Q: A tryptophan sits among leucines and a phenylalanine on a helical stretch of the target, a coenzyme Q-binding protein COQ10 START domain-containing protein from Planctomycetota. An 80-residue minibinder is designed against this site.

The target, possibly one domain of the full protein: MVTVRRGETGRGWLLETDLWVPQQRETVFSLFADAFQLEAITPPWLNFEVITPRPIAIAAGTRIDYRLRLHGIPIRWQSEITVWEPPFRFVDEQRRGPYRWWRHEHVFEELDGGTVCHDRVEYGVPGGWLANRLFVERDVKRIFEYRREVIPRVLEQSVSTRGGRDVSGRA

The starting binder: PSEEERRILRMFEELRREAPEEYRAIYRYLFLRTVGGEVDPGSEALRRVKEENRRIVEEGSPKARRLAREVERVMERLLR

Backbone model:
């Protein structure tokens, strides 16, 4: 479901996954258009927090700063939205963070009355194959496996009521 | 993977079984080197990880010292 393989150059990796949800594409895209919604779909063990103050008007060129913990180590991360094509597609790229490079393409397609969310992450790792084998590949897969599990629930809550991270998760 | 990388992975596996606390310290240091310059420099966790690794290089068991040196050498090359 979530797959990782070597990138074409042999210096990095490619993560791919898709997820179908019953909501309309514009509704699905709006989840990602609010940067603070990332906190709801990011694994809780990362202690993920958006640092950039509200409001954030997302457009191409927008930069967002985050704080999180990886294996107990506090990390500062900055991403830039390099492509913003609502409700079809956007790309975020690391400008400062733990990877050598990180490019995450999000594509949203209408299918069977709902939406398919496609994720394609091209990434490079300091420490190359060794670091990827020991921890990075597993960590990145876990993040996207968590997102696949949580996004449908968050979307159901957004349609019926604004509940967010309610422990029940019911909409 | 290169023969060097396979050898280092075996060294990690052996140390995990024989001296798990030294293994964890080296593993955390390798992780620090991987996540690099965006680590919060004022962090006590960062300072502790660096100090633990330095102590292993200087005072650790023979296997731990060898692994810590190999990790440092390889990471200096890979981080260029």
């Amino acid at each position: 479901m979530v797959t990782v393989r070597r990138g074409e150059t042999g210096r990095g990796w490619l993560l791919e996954t898709d997820l179908w949800v019953p909501q309309q594409r514009e509704t699905v895209f709006s989840l990602f258009a609010d940067a603070f919604q990332l906190e709801a779909i990011t694994p809780p063990w990362l202690n993920f927090e958006v640092i950039t103050p509200r409001p954030i008007a997302i457009a191409a060129g927008t930069r967002i700063d985050y704080r999180l913990r990886l294996h107990g180590i506090p990390i500062r991360w900055q991403s830039e939205i390099t492509v913003w094509e609502p409700p079809f597609r956007f790309v975020d790229e690391q400008r400062r963070g733990p990877y050598r490079w990180w490019r995450h393409e999000h594509v949203f397609e209408e299918l069977d009355g709902g939406t398919v969310c496609h994720d394609r992450v091209e990434y490079g790792v300091p420490g190359g194959w060794l670091a990827n084998r020991l921890f990075v590949e597993r960590d990145v897969k876990r993040i996207f496996e968590y997102r696949r599990e949580v996004i449908p629930r968050v979307l159901e809550q957004s349609v019926s009521t604004r509940g967010g991270r309610d422990v029940s998760g019911r909409a | 993977p290169s023969e060097e990388e396979r050898r280092i992975l075996r060294m990690f596996e052996e140390l995990r079984r024989e001296a798990p606390e030294e293994y964890r310290a080296i593993y955390r240091y390798l992780f620090l080197r991987t996540v690099g310059g965006e680590v919060d420099p004022g962090s006590e966790a960062l300072r502790r990880v660096k100090e633990e690794n330095r102590r292993i290089v200087e005072e650790g068991s023979p296997k731990a010292r060898r692994l810590a040196r190999e990790v440092e050498r390889v990471m200096e090359r890979l981080l260029r």

How do they fit together?

A: Every structure here, and every gain, loss or tie, is a computational estimate rather than a measurement. The tryptophan is the target's W129. The binder's first two helices lie against it and the neighboring L130, L134 and F135. The binder loop after helix 2 reaches the target's strands, and helix 4 ends near the target's R100.

Q: What does the binder mutation E38Y do?

A: It scores far above the start and becomes the current lead. In the binder's loop, E38 forms a salt bridge with the target's R96. Tyrosine gives that up, but keeps the backbone hydrogen bond to R76, still lies against R96 and G97, and reaches P98. A broad ring probably suits this surface better than a charge does.

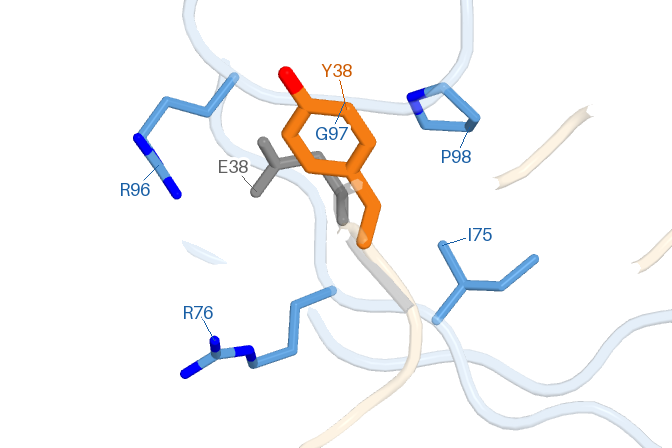
E38Y near the target's R76, R96, G97 and P98, with the old side chain gray, the new one orange and target residues blue. These views use one predicted model apiece and draw its polar contacts as dashes; the text counts only contacts that most of the models share.

Q: With Y38 in place, what about V39Q+K63E?

A: This variant ranks higher, so both mutations join the current lead. Loop residue 39 trades a nonpolar contact with the target's I73 for a hydrogen bond to the R76 backbone and contact with G97. The binder repositions, bringing its L30 against the target's L130 and L134. Position 63, in helix 4, stays off the interface. The new hydrogen bond is a plausible cause, but neither mutation is tested alone.

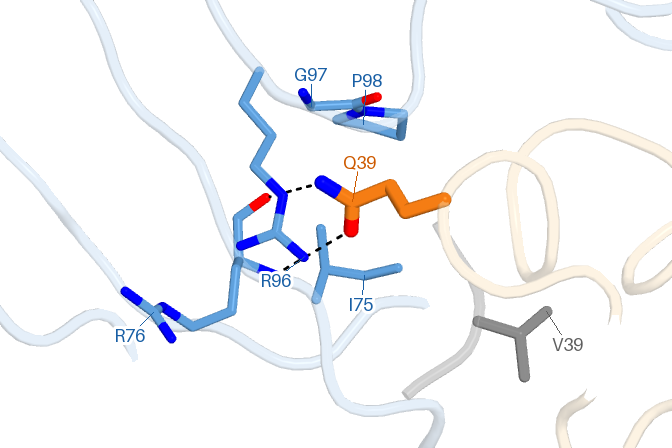
V39Q near the target's R76 and G97, with the old binder overlaid on the new pose.

Q: How does V71F fare?

A: It is expected to be a weaker binder than the current lead. V71, in helix 4, has no lasting contact with the target, whereas phenylalanine reaches L130, L134 and F135. The binder's L30 loses hold of both those leucines, so the ring may be competing for an occupied surface.

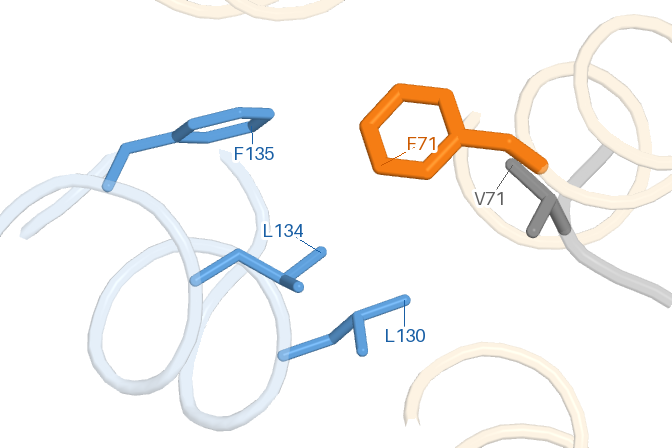
V71F beside the target's L130, L134 and F135.

Q: And T34W+A64M?

A: The pair ranks far lower. T34, in the binder's loop, rests against the target's P126, G127 and A131. Tryptophan loses G127, spreads onto P98, V125, F135 and V136, and hydrogen-bonds to the P126 backbone, while the binder changes position. Residue 64, in helix 4, contacts the target in neither form. This variant cannot separate the two effects.

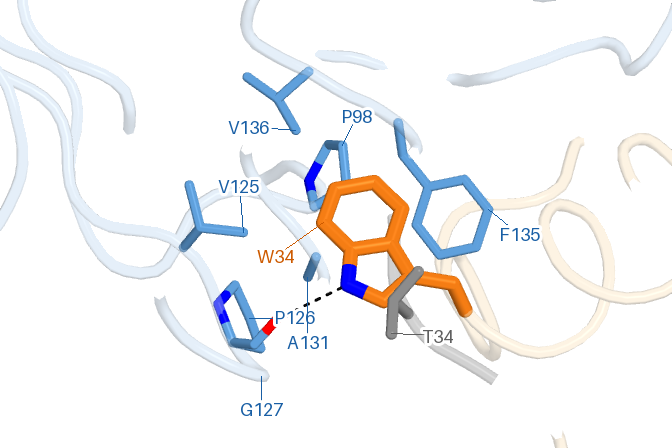
T34W among the target's P98, V125, P126, G127, A131, F135 and V136.

Q: What does T34W do alone?

A: It scores far below the current lead, so this mutation suffices for a large loss. The ring again gains contacts, but leaves the target's G127 and A131. The binder's V35 loses P126 and V136, and its L30 loses L134. The likely reading is that a bulky residue here disturbs its neighbors' fit.

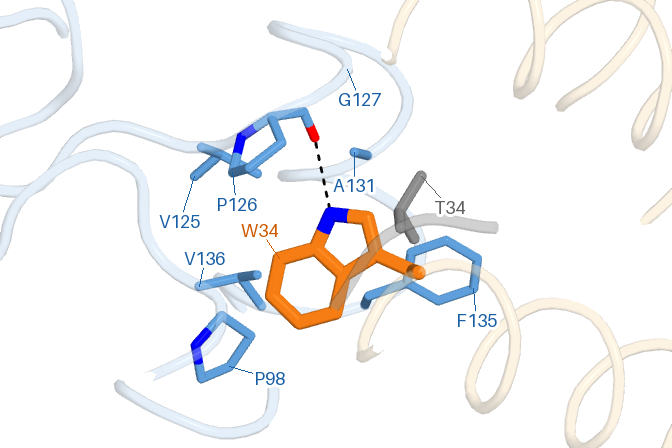
T34W alone, with the target's P126, G127, A131 and surrounding residues.

Q: What happens with T34W+V49Y?

A: The expectation is a much weaker binder. Y49, in helix 3, only grazes the target's I73, where valine makes no contact. W34 again reaches widely while losing G127, and the binder moves, taking L30 off the target's L130 and L134.

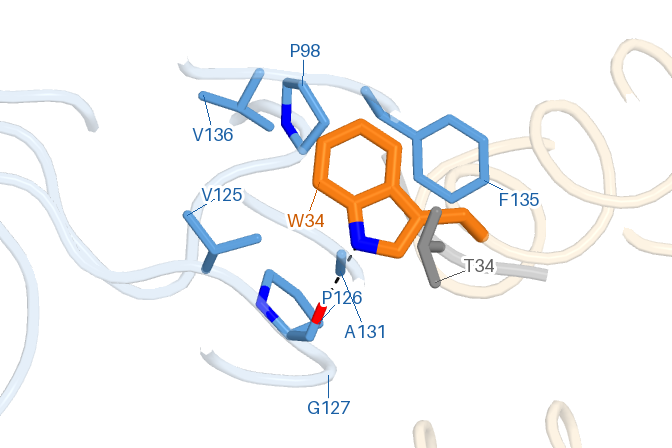
T34W near the target's V125, P126, F135 and V136.

Q: How does L30A compare?

A: It ranks lower than the current lead. From helix 2, leucine spans the target's L130, L134 and F135, while alanine reaches only F135. The shorter side chain presumably leaves this hydrophobic patch poorly covered.

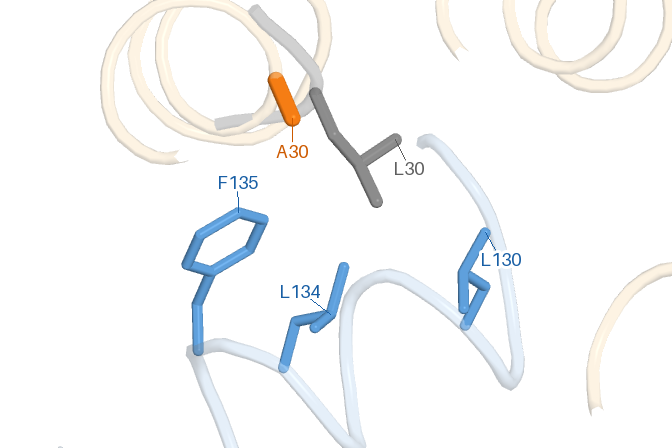
L30A facing the target's L130, L134 and F135.

Q: What about E4M?

A: That scores below the current lead. E4, in helix 1, just brushes the target's W129, and methionine makes no lasting contact. The binder's I8 and L78 also lose W129, which may matter, though the contacts do not show why this mutation would dislodge them.

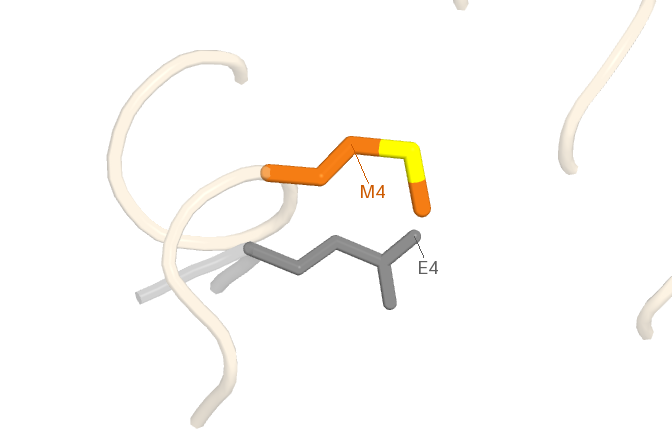
E4M, with no target residue near enough to be drawn.

Q: And E5D, next door?

A: It ranks about level, and the current lead stays. Aspartate keeps the negative charge and the contact with the target's W129, and adds L130. The binder's L30 loses L130 and L134 here too, so that loss alone cannot account for the earlier drops.

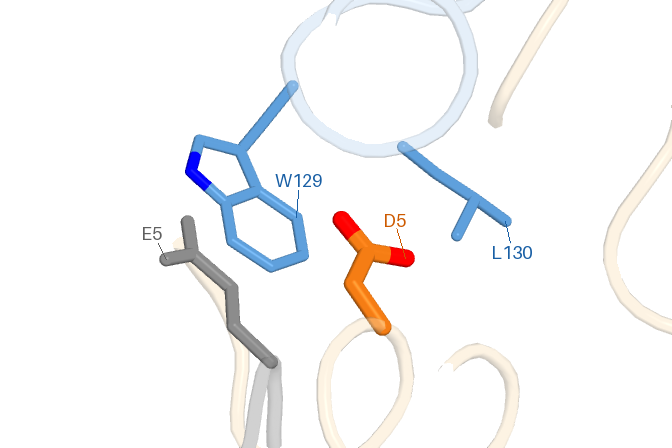
E5D beside the target's W129 and L130.

Q: What is the result of L32Q?

A: It is expected to be a weaker binder. L32, in helix 2, leans on the target's I73, which glutamine scarcely reaches. A polar amide is probably a poorer partner for that nonpolar strand residue.

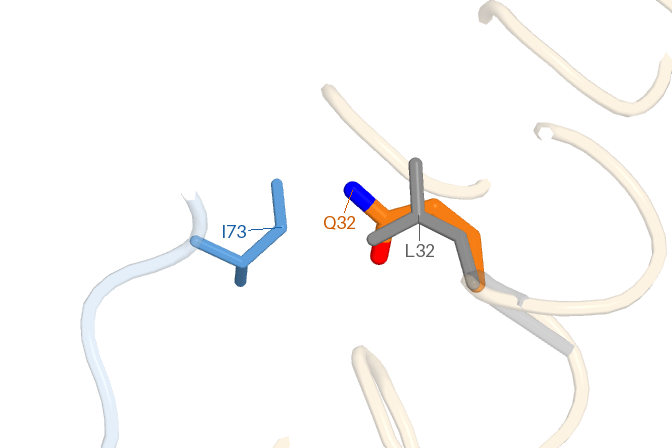
L32Q beside the target's I73.

Q: How about F31W?

A: It scores about the same and is not carried forward. The larger ring on helix 2 keeps contact with the target's L70, H71 and F135, but loses I73. Either aromatic seems acceptable, with no evident benefit from extra size.

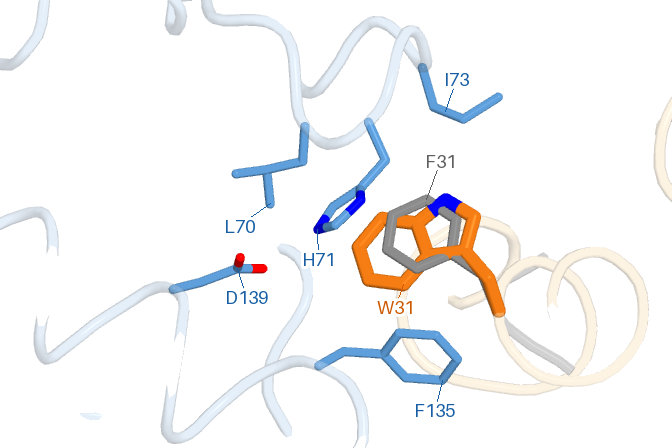
F31W among the target's L70, H71, I73, F135 and D139.

Q: What does L78D do?

A: It ranks lower. Near the end of helix 4, L78 touches the target's G127 and W129, and its backbone hydrogen-bonds to R100. Aspartate keeps that bond and adds a salt bridge to R100 and hydrogen bonds to the G127 and G128 backbone, but loses W129. Polar groups must shed water to form such bonds, which may leave too little gain to replace the hydrophobic contact.

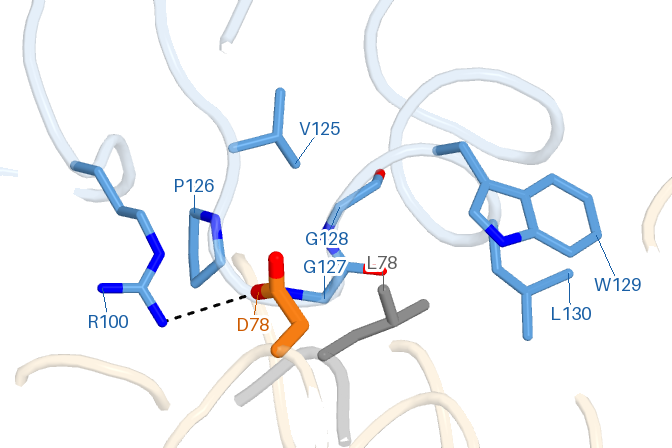
L78D near the target's R100, G127, G128 and W129.

Q: And L78P?

A: Proline also scores below the current lead. It holds none of leucine's target contacts, and its constrained backbone may distort the helix end. Both replacements give up the target's W129, which suggests that leucine's contact there matters.

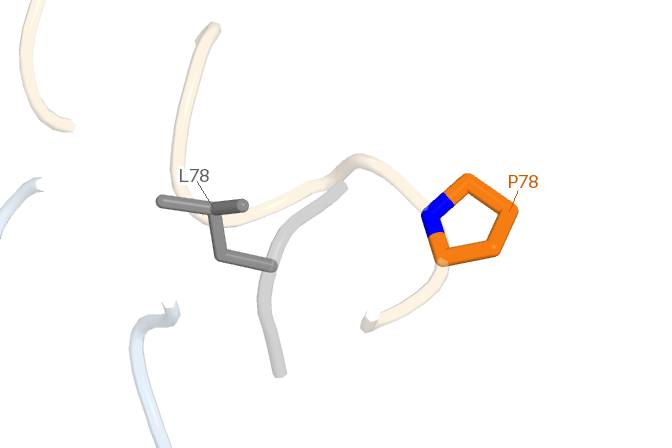
L78P with the old binder overlaid on the new pose and no target residue near enough to be drawn.

Q: How does E5Q fare?

A: It is expected to be a stronger binder and becomes the current lead. Both side chains rest on the target's W129, so the contacts do not explain the gain. Since aspartate ties with glutamate, removing the negative charge beside the ring may be what helps.

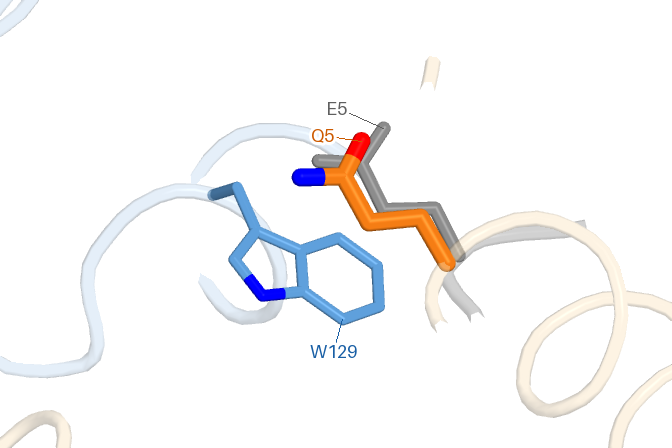
E5Q beside the target's W129.

Q: From there, what about Q5W+Y27L?

A: This variant ranks far lower. W5 touches the target's W129 and L130. In helix 2, L27 contacts the target's L134 and F135, but lacks tyrosine's hydroxyl and so loses the hydrogen bond to the L134 backbone. That loss or the bulk at position 5 could be responsible, and neither is isolated.

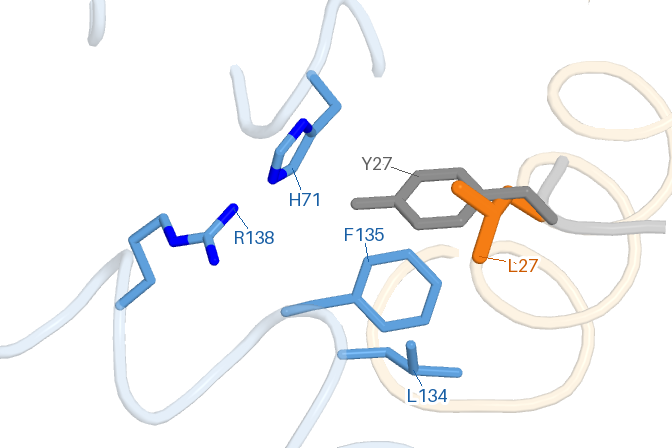
Y27L near the target's H71, L134, F135 and R138.

Q: What does T34W+V49Y do with Q5 present?

A: It scores far below the current lead. Y49 now rests against the target's I73, but W34 still loses G127 and the binder is displaced. Its V35 leaves the target's P126 and its L30 leaves L130, consistent with crowding around position 34.

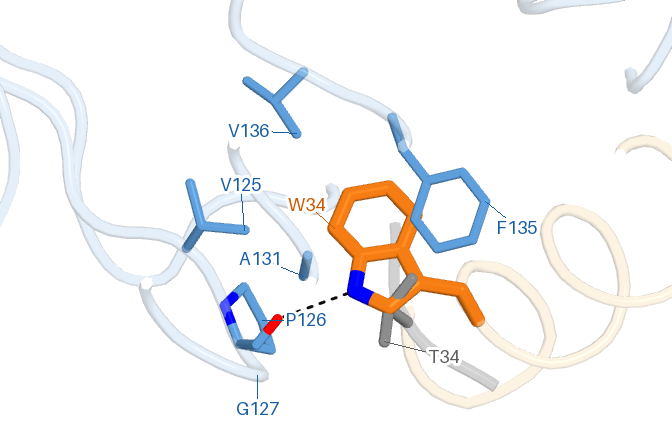
T34W with the target's V125, P126, G127, A131, F135 and V136.

Q: And M11R+T34W?

A: It is expected to be a much weaker binder. Position 11, in helix 1, stays clear of the target before and after. W34 makes its familiar broad contacts, the binder shifts, and its Y27 loses the hydrogen bond to the target's L134. Given its effect alone, T34W is the likely cause.

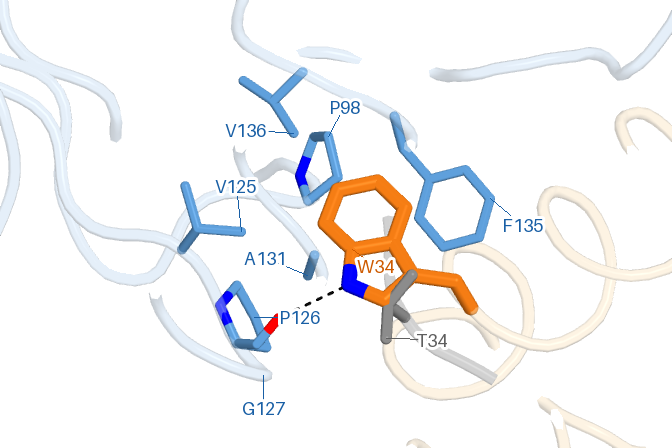
T34W amid the target's P98, P126, G127, F135 and neighboring residues.

Q: Which design is best overall?

A: The one carrying E5Q+E38Y+V39Q+K63E. It ranks far higher than the start, and its interface is predicted with confidence.

Its sequence: PSEEQRRILRMFEELRREAPEEYRAIYRYLFLRTVGGYQDPGSEALRRVKEENRRIVEEGSPEARRLAREVERVMERLLR

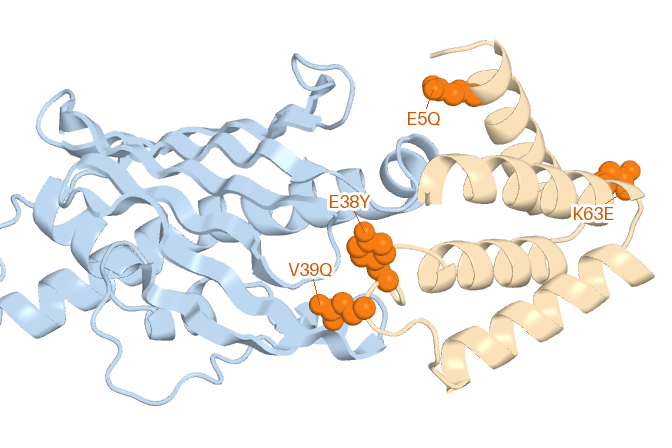
The final complex, with the target pale blue, the binder pale orange and side chains that differ from the start as orange spheres.

Q: What does this target want from a binder?

A: The predictions favor hydrophobic cover for the target's helical patch: leucine at binder position 30 against L130, L134 and F135, and leucine at 78 against W129. The binder's I8, L9 and F12 also line this patch, though they are not varied. Position 5 does best with neutral glutamine. An aromatic at 31 and leucine at 32 suit the target's surface from L70 to I73.

In the binder's loop, tyrosine at 38 gives the largest predicted gain, and in the final model it lies against the target's Y99, R100 and P126. Q39 and Y27 hydrogen-bond to the target's backbone and look worth keeping, though neither is tested alone.

The predictions favor keeping the small threonine at 34, since every variant with tryptophan there ranks far lower. They also argue against phenylalanine at 71, methionine at 4, and replacing the leucines at 30, 32 or 78 with small or polar residues or proline. Added contacts seem to help little when they disturb the fit already there.